Interviewer: What is the target, and where does the binder sit on it?

Designer: It is a bacterial RelE/StbE replicon stabilization toxin. The binder, a nanobody, covers a mostly helical surface and an adjoining strand. All structures and outcomes here come from computer prediction, so real binding may differ.

Interviewer: The target sequence is: MSKDNTHKITWTNKAQKDLRKIPINNVKQILIKIDELEHPRNKWSKKIEKLAKHQYDYRMRVGNYRVMFDLNKTAKIVHIEKIGKRDGNTY

The starting nanobody is: QVQLQESGGGLVQAGGSLRLSCAASGSISYFIMMDWDRQAPGKQRELVATINKLGITLYADSVKGRFTISRDNAKNTVYLQMNSLKPEDTAVYYCNALMRTRGRPPYDYWGQGTQVTVSS

Numbering runs sequentially along each chain, with no antibody scheme. How does N52Y compare in affinity with this first parent?

Designer: It is predicted to outperform it and becomes the parent. Asn52, in the binder's CDR2, only grazes target Leu31. Tyrosine rests against that leucine and target Asp35, and hydrogen-bonds to the aspartate. The ring probably covers nonpolar surface that asparagine leaves open.

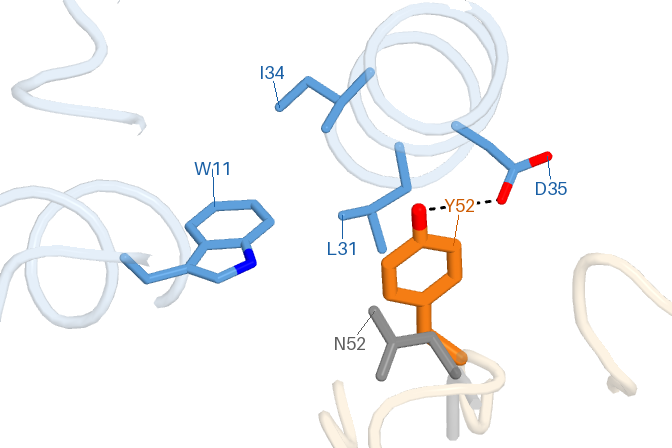
N52Y, with the old side chain gray, the new one orange, and target Trp11, Leu31, Ile34 and Asp35 blue. Dashes in these pictures mark polar contacts in a single prediction; some don't hold up in repeat predictions, and the text doesn't count them.

Interviewer: With K53N, is binding tightened or loosened?

Designer: Greatly loosened, by the look of the prediction. Lys53 in CDR2 forms salt bridges with target Asp35 and Glu38. Asparagine is shorter and uncharged, and the variant has no reliable pose, which suggests this acidic patch needs a positive partner. Lysine stays.

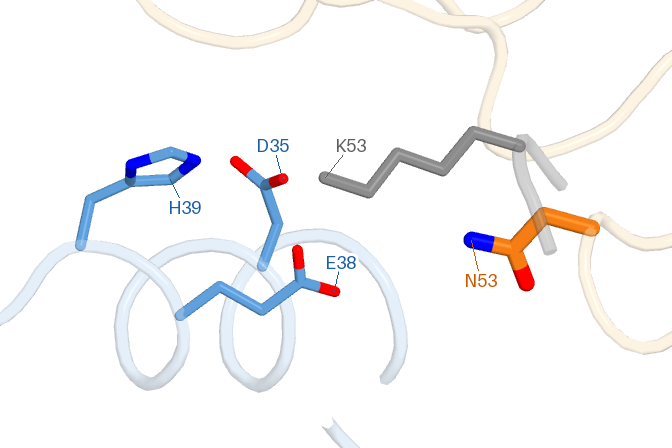
K53N beside target Asp35, Glu38 and His39.

Interviewer: Does L58Y improve or worsen binding?

Designer: It worsens predicted binding sharply, so leucine stays. Leu58 in CDR2 lies against target Leu19, Arg20, Ile24 and Val27, a largely hydrophobic patch. With tyrosine, the model finds no convincing placement for the binder, leaving no new contacts to explain the loss.

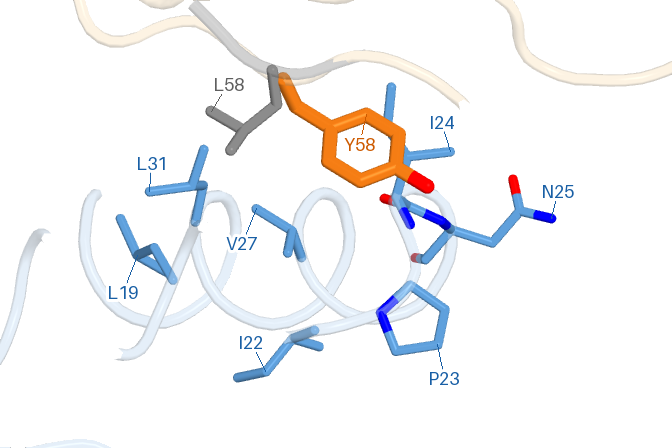
L58Y laid onto the parent's pose, near target Leu19, Ile24, Val27 and Leu31.

Interviewer: Does Y52S impair binding?

Designer: Yes, severely, according to the model. Serine hardly reaches target Leu31 and gives up tyrosine's packing and hydrogen bond with target Asp35. A small polar side chain apparently cannot fill this space, and tyrosine is kept.

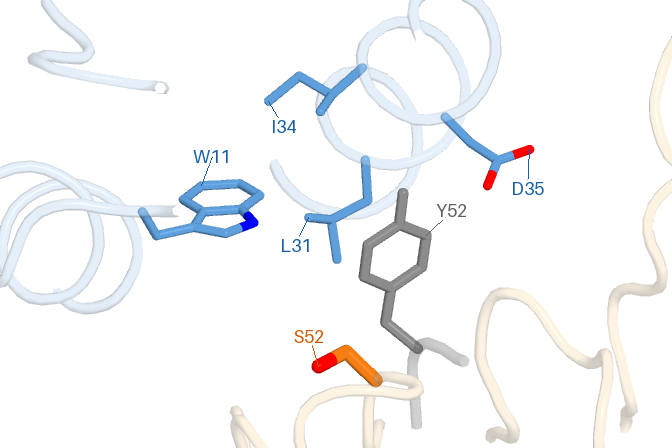
Y52S near target Trp11, Leu31, Ile34 and Asp35.

Interviewer: Would M33L make a stronger or weaker binder?

Designer: Stronger, in the prediction, and it is carried forward. At this CDR1 position, methionine and leucine both lie against target Lys28 and Leu31, while binder Ile56 gains contact with target Gln16. The less flexible leucine may seat the loops better, though unchanged local partners leave the reason uncertain.

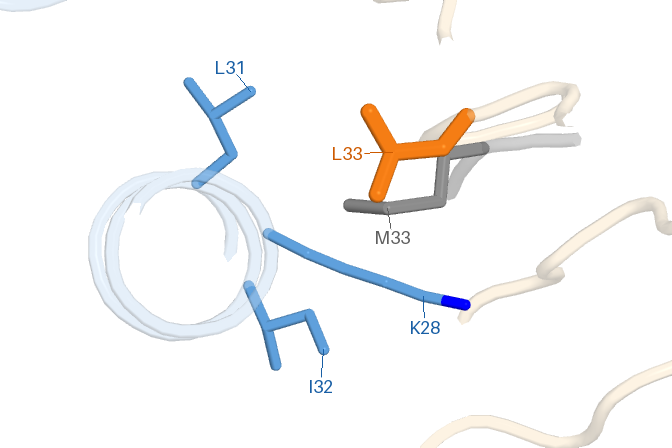
M33L beside target Lys28, Leu31 and Ile32.

Interviewer: How does T57R+L98Y+D108A compare with the parent?

Designer: Its predicted affinity matches closely, and the parent stays. In CDR3, Tyr98 meets target Ile32 just as leucine does. Binder Thr57 in CDR2 and Asp108 in CDR3 only brush target Arg20 and Lys28, respectively, and their replacements make no lasting contact. Binder Leu33 also reaches target Ile32. Little changes overall, though opposing effects could cancel.

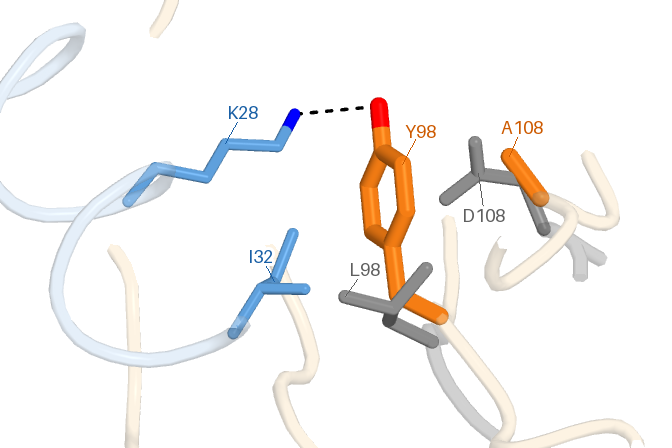
L98Y+D108A near target Lys28 and Ile32.

Interviewer: Does L58F tighten or loosen binding?

Designer: Seemingly neither, in the model, so it is not adopted here. Phenylalanine keeps leucine's partners and extends to target Leu31. Binder Leu33 gains target Ile32, but binder Ile56 loses target Leu19, so the ring may simply redistribute the packing.

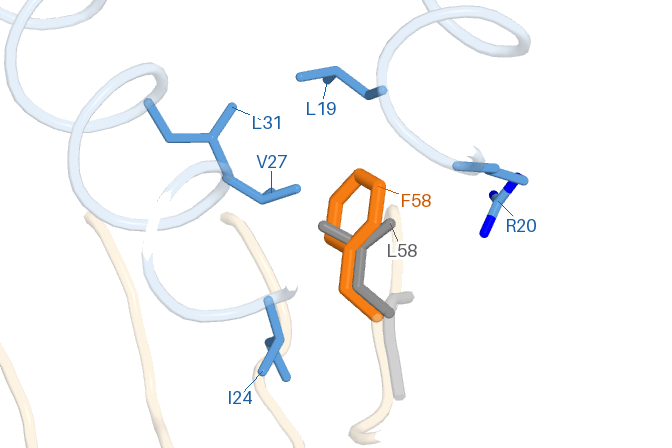
L58F among target Leu19, Arg20, Ile24, Val27 and Leu31.

Interviewer: Can you tell me whether L98V improves or worsens binding?

Designer: It improves predicted binding and becomes the parent. Valine retains the contact with target Ile32. Binder Ile32 now touches that same residue, and binder Asn96 hydrogen-bonds to target Lys28. The shorter side chain may let its neighbors settle closer to the helix.

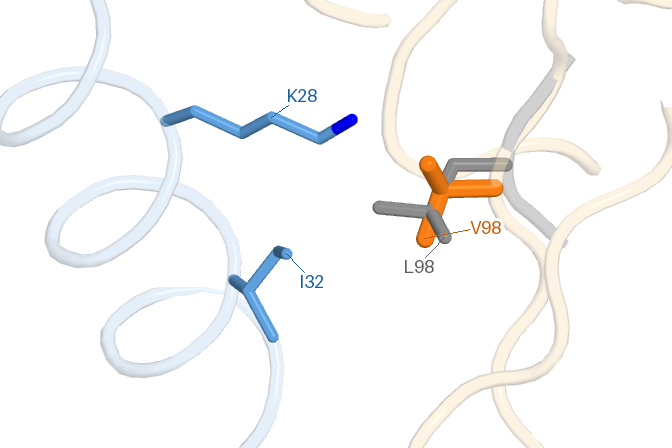
L98V beside target Lys28 and Ile32.

Interviewer: Does Y52K impair binding?

Designer: Yes, the predicted loss is large, and no dependable pose emerges. In this parent, binder Tyr52 rests against target Trp11 and Leu31. Lysine is long but lacks a flat face, and would probably put a charge against nonpolar surface. Tyrosine remains.

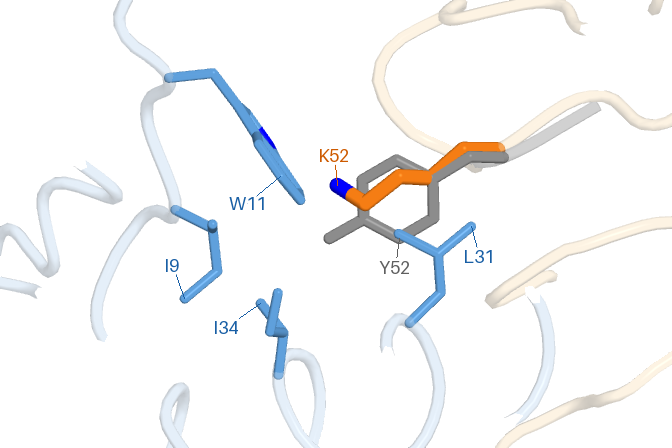
Y52K near target Ile9, Trp11, Leu31 and Ile34.

Interviewer: Would you call L54M+I56R+N96A stronger or weaker?

Designer: Much weaker, as modelled, so it is dropped. In CDR2, Met54 loses leucine's contact with target Ile9, and Arg56 keeps target Leu19 but loses isoleucine's contacts with Trp11 and Gln16. Ala96 in CDR3 cannot hydrogen-bond to target Lys28. Binder Tyr52 also parts from target Trp11, and binder Leu58 from target Leu19 and Arg20. The losses are widespread, and no single mutation can be blamed.

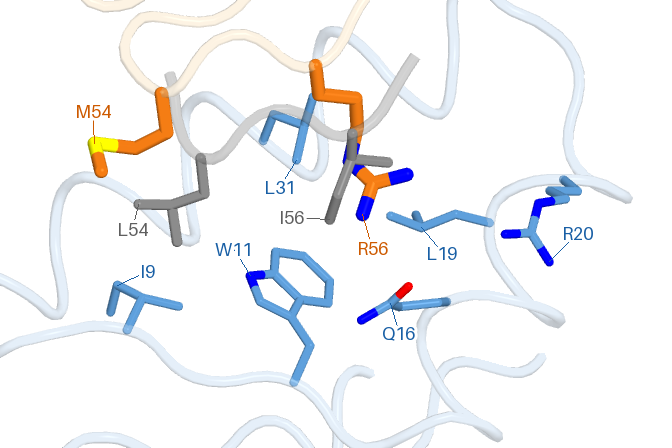
L54M+I56R near target Ile9, Trp11, Gln16 and Leu19.

Interviewer: How does L54Q+I56Q+L58F compare with the parent?

Designer: It outperforms it in predicted affinity, and all three mutations go forward. Gln54 trades leucine's packing on target Ile9 for hydrogen bonds to that residue's backbone and to target Trp11. Gln56 only skims target Trp11 and Gln16, where isoleucine packs, and leaves Leu19. Phe58 gains target Leu31 and loses Arg20. An amide suits exposed polar groups along a strand, which may explain the gain, but the credit belongs to the combination.

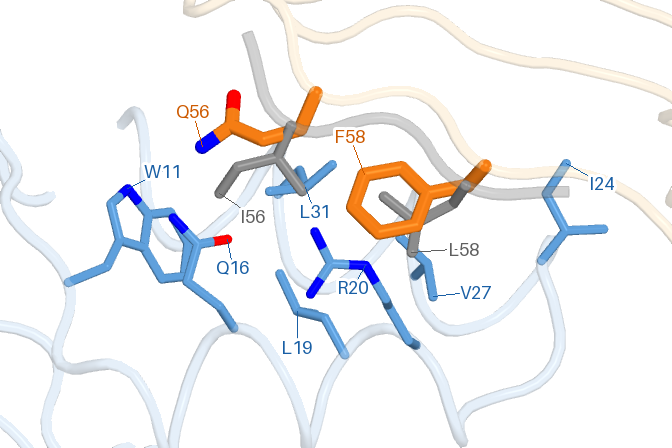
I56Q+L58F near target Trp11, Gln16, Leu19, Ile24, Val27 and Leu31.

Interviewer: With Y52F, is binding tightened or loosened?

Designer: Neither, judging by the prediction, and tyrosine stays. Phenylalanine holds on to target Leu31, though it loses Trp11. Set beside the asparagine, serine and lysine results, this suggests the ring matters more than its hydroxyl.

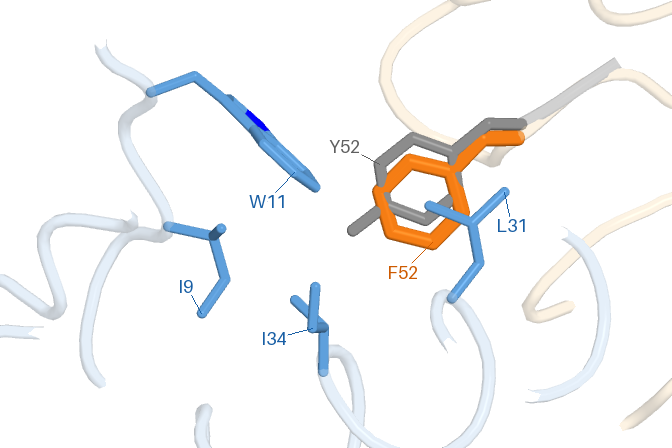
Y52F beside target Ile9, Trp11, Leu31 and Ile34.

Interviewer: Does Q56L improve or worsen binding?

Designer: It looks neutral in the model, so glutamine remains. Both side chains merely skirt target Trp11 and Gln16, with leucine also brushing Arg20. Binder Arg100 loses its hydrogen bond and packing with target His39 at no evident cost. Position 56 seems peripheral in this parent.

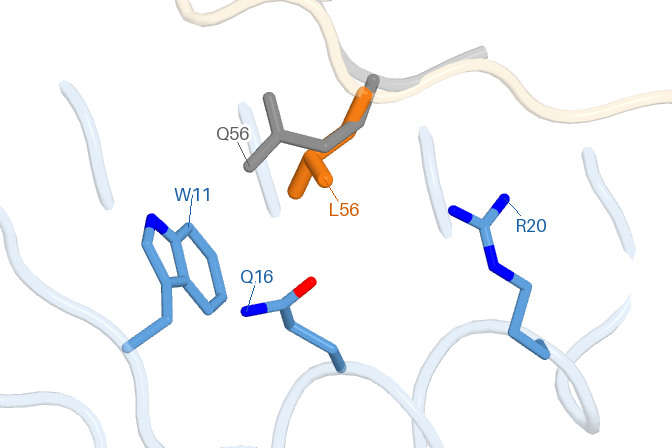
Q56L near target Trp11, Gln16 and Arg20.

Interviewer: Does F58Y impair binding?

Designer: No, predicted binding is left intact, though without a gain to displace the parent. Tyrosine keeps target Leu19, Ile24, Val27 and Leu31 and adds Arg20. The earlier loss with L58Y therefore cannot mean that tyrosine never fits. Its effect seems to depend on the surrounding binder residues, several of which now differ.

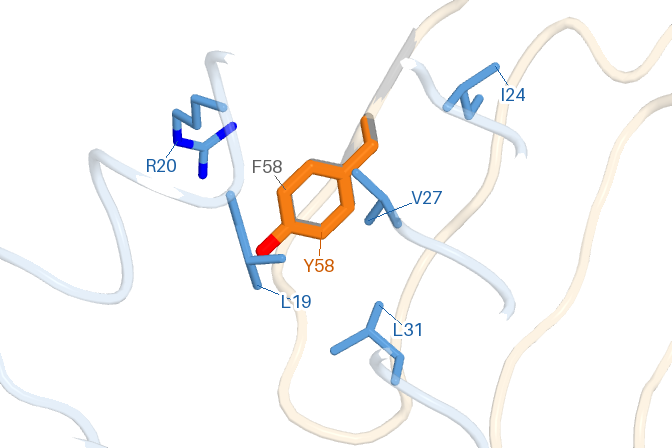
F58Y among target Leu19, Arg20, Ile24, Val27 and Leu31.

Interviewer: Would I32F+L33F+Y52F be stronger or weaker?

Designer: Far weaker, the model predicts, with no trustworthy pose, so it is set aside. In the parent, binder Ile32 meets target Ile32 and Asp35, Leu33 meets target Lys28 and Leu31, and Tyr52 meets target Trp11 and Leu31. Since Y52F alone is tolerated, the new CDR1 rings may be crowding the helix, though their effects cannot be separated.

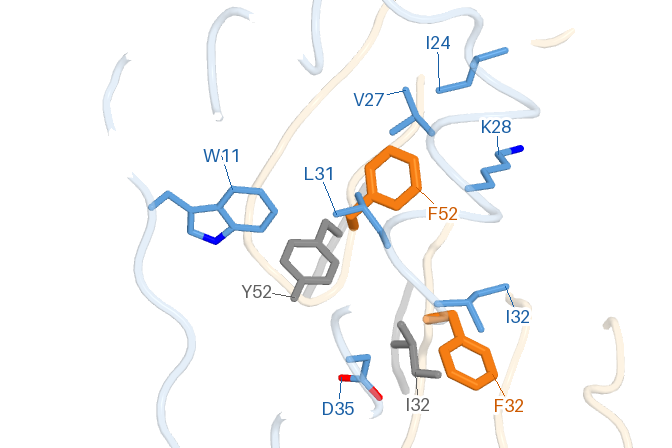
I32F+Y52F near target Trp11, Lys28, Leu31, Ile32 and Asp35.

Interviewer: How does L33T measure up against the parent?

Designer: It is a close match in predicted affinity, and leucine is retained. Threonine lets go of target Lys28 but still contacts Leu31. A compact side chain that reaches this leucine appears to be enough.

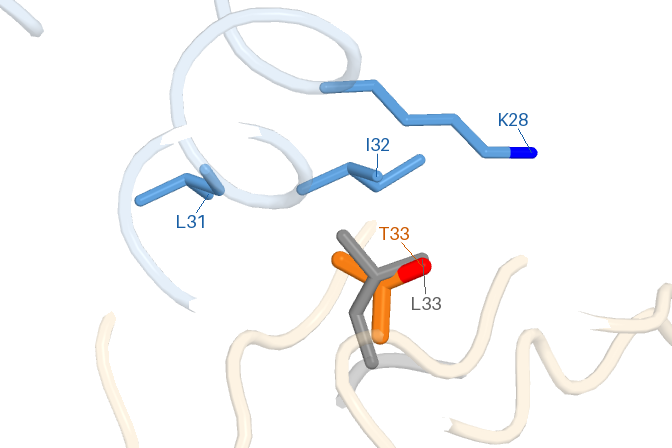
L33T beside target Lys28, Leu31 and Ile32.

Interviewer: Does Y59S tighten or loosen binding?

Designer: Seemingly neither, as computed, so the parent is unchanged. At this CDR2 position, tyrosine and serine alike make only glancing contact with target Ile24, so the ring probably contributes little to the interface.

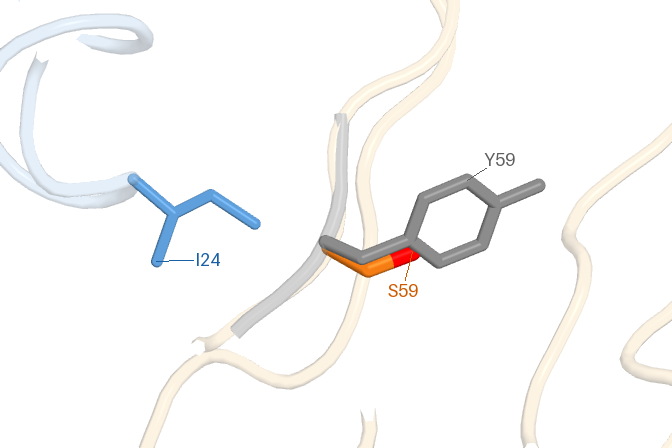
Y59S near target Ile24.

Interviewer: Does L33Y+D35E+V98Y improve or worsen binding?

Designer: It worsens predicted binding greatly and is not kept. Tyr33 holds target Lys28 but swaps Leu31 for Ile32. Binder Glu35 preserves aspartate's packing and salt bridge with target Lys28, and Tyr98 still meets target Ile32. Elsewhere, binder Ile32, Thr50 and Tyr52 lose target Ile32, Ile24 and Trp11, respectively. All three replacements are larger, so together they may prop the surfaces apart.

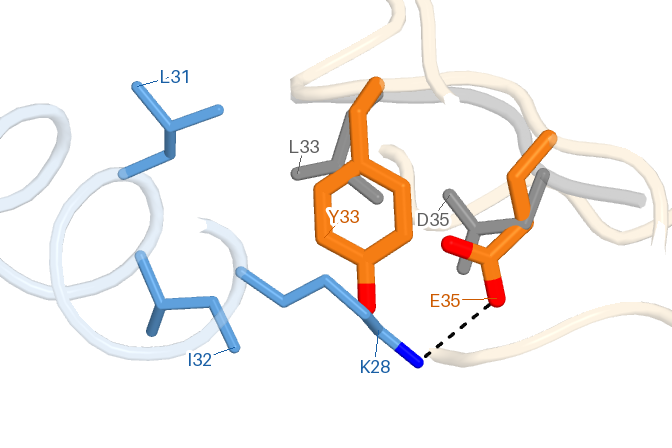
L33Y+D35E beside target Lys28, Leu31 and Ile32.

Interviewer: Does L33R+F58I+R100N impair binding?

Designer: Yes, heavily, in the prediction, and the parent stands. The pose shifts. Arg33 keeps target Leu31 and forms a salt bridge with target Asp35, but sits near the like charge of target Lys28. Ile58 leaves phenylalanine's hydrophobic patch for target Trp11. In CDR3, Asn100 gives up arginine's salt bridges to target Asp35 and Glu38 and its hold on His39. Binder Asp35 and Leu47 also lose packing against the target. Repulsion, lost charge pairing and poorer packing could all contribute.

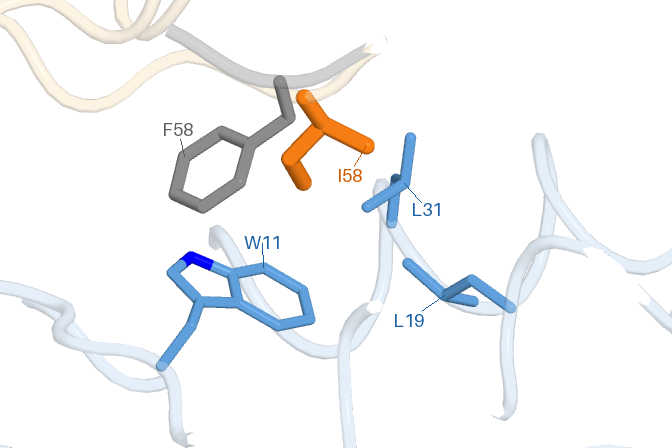
F58I near target Trp11, Leu19 and Leu31, with the parent laid onto the new pose.

Interviewer: Which design comes out best overall?

Designer: The one carrying M33L+N52Y+L54Q+I56Q+L58F+L98V. It is predicted to bind far better than the start, and its modelled interface is confident.

Its sequence is: QVQLQESGGGLVQAGGSLRLSCAASGSISYFILMDWDRQAPGKQRELVATIYKQGQTFYADSVKGRFTISRDNAKNTVYLQMNSLKPEDTAVYYCNAVMRTRGRPPYDYWGQGTQVTVSS

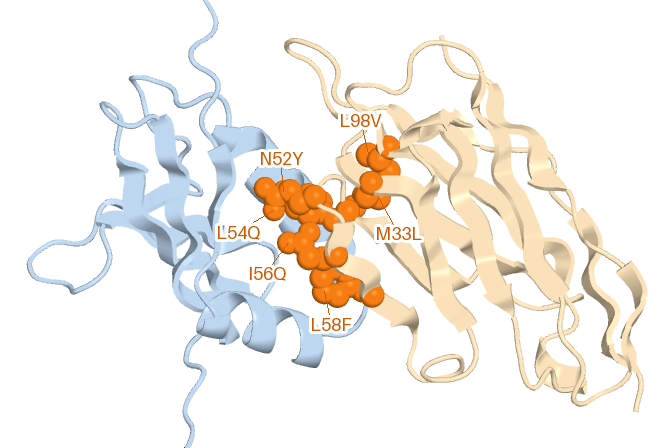
The final complex, with the target pale blue, the binder pale orange, and side chains that differ from the start as orange spheres.

Interviewer: What does this target want from a binder?

Designer: The predictions favor a hydrophobic center with complementary charges around it. Binder position 52 wants an aromatic ring against target Leu31. Position 58 covers target Leu19, Ile24 and Val27 with leucine or phenylalanine, while tyrosine works only in some backgrounds. Compact side chains suit the helix, with leucine or threonine at 33 and valine at 98, beside the binder's Ile32. Binder Leu47 and Thr50 add packing on target Ile24.

Around that center, the favored design sets binder Lys53 and Arg100 against target Asp35 and Glu38, with the clearest evidence for the lysine. Binder Asp35 and Asn96 engage target Lys28, and binder Gln54 hydrogen-bonds to the strand. Positions 56 and 59 appear more forgiving.

The predictions argue against small polar residues or lysine at 52, and against removing the charge at 53. Less directly, since the evidence comes from combined mutations, they discourage crowding CDR1 with bulky rings or placing a positive charge beside target Lys28.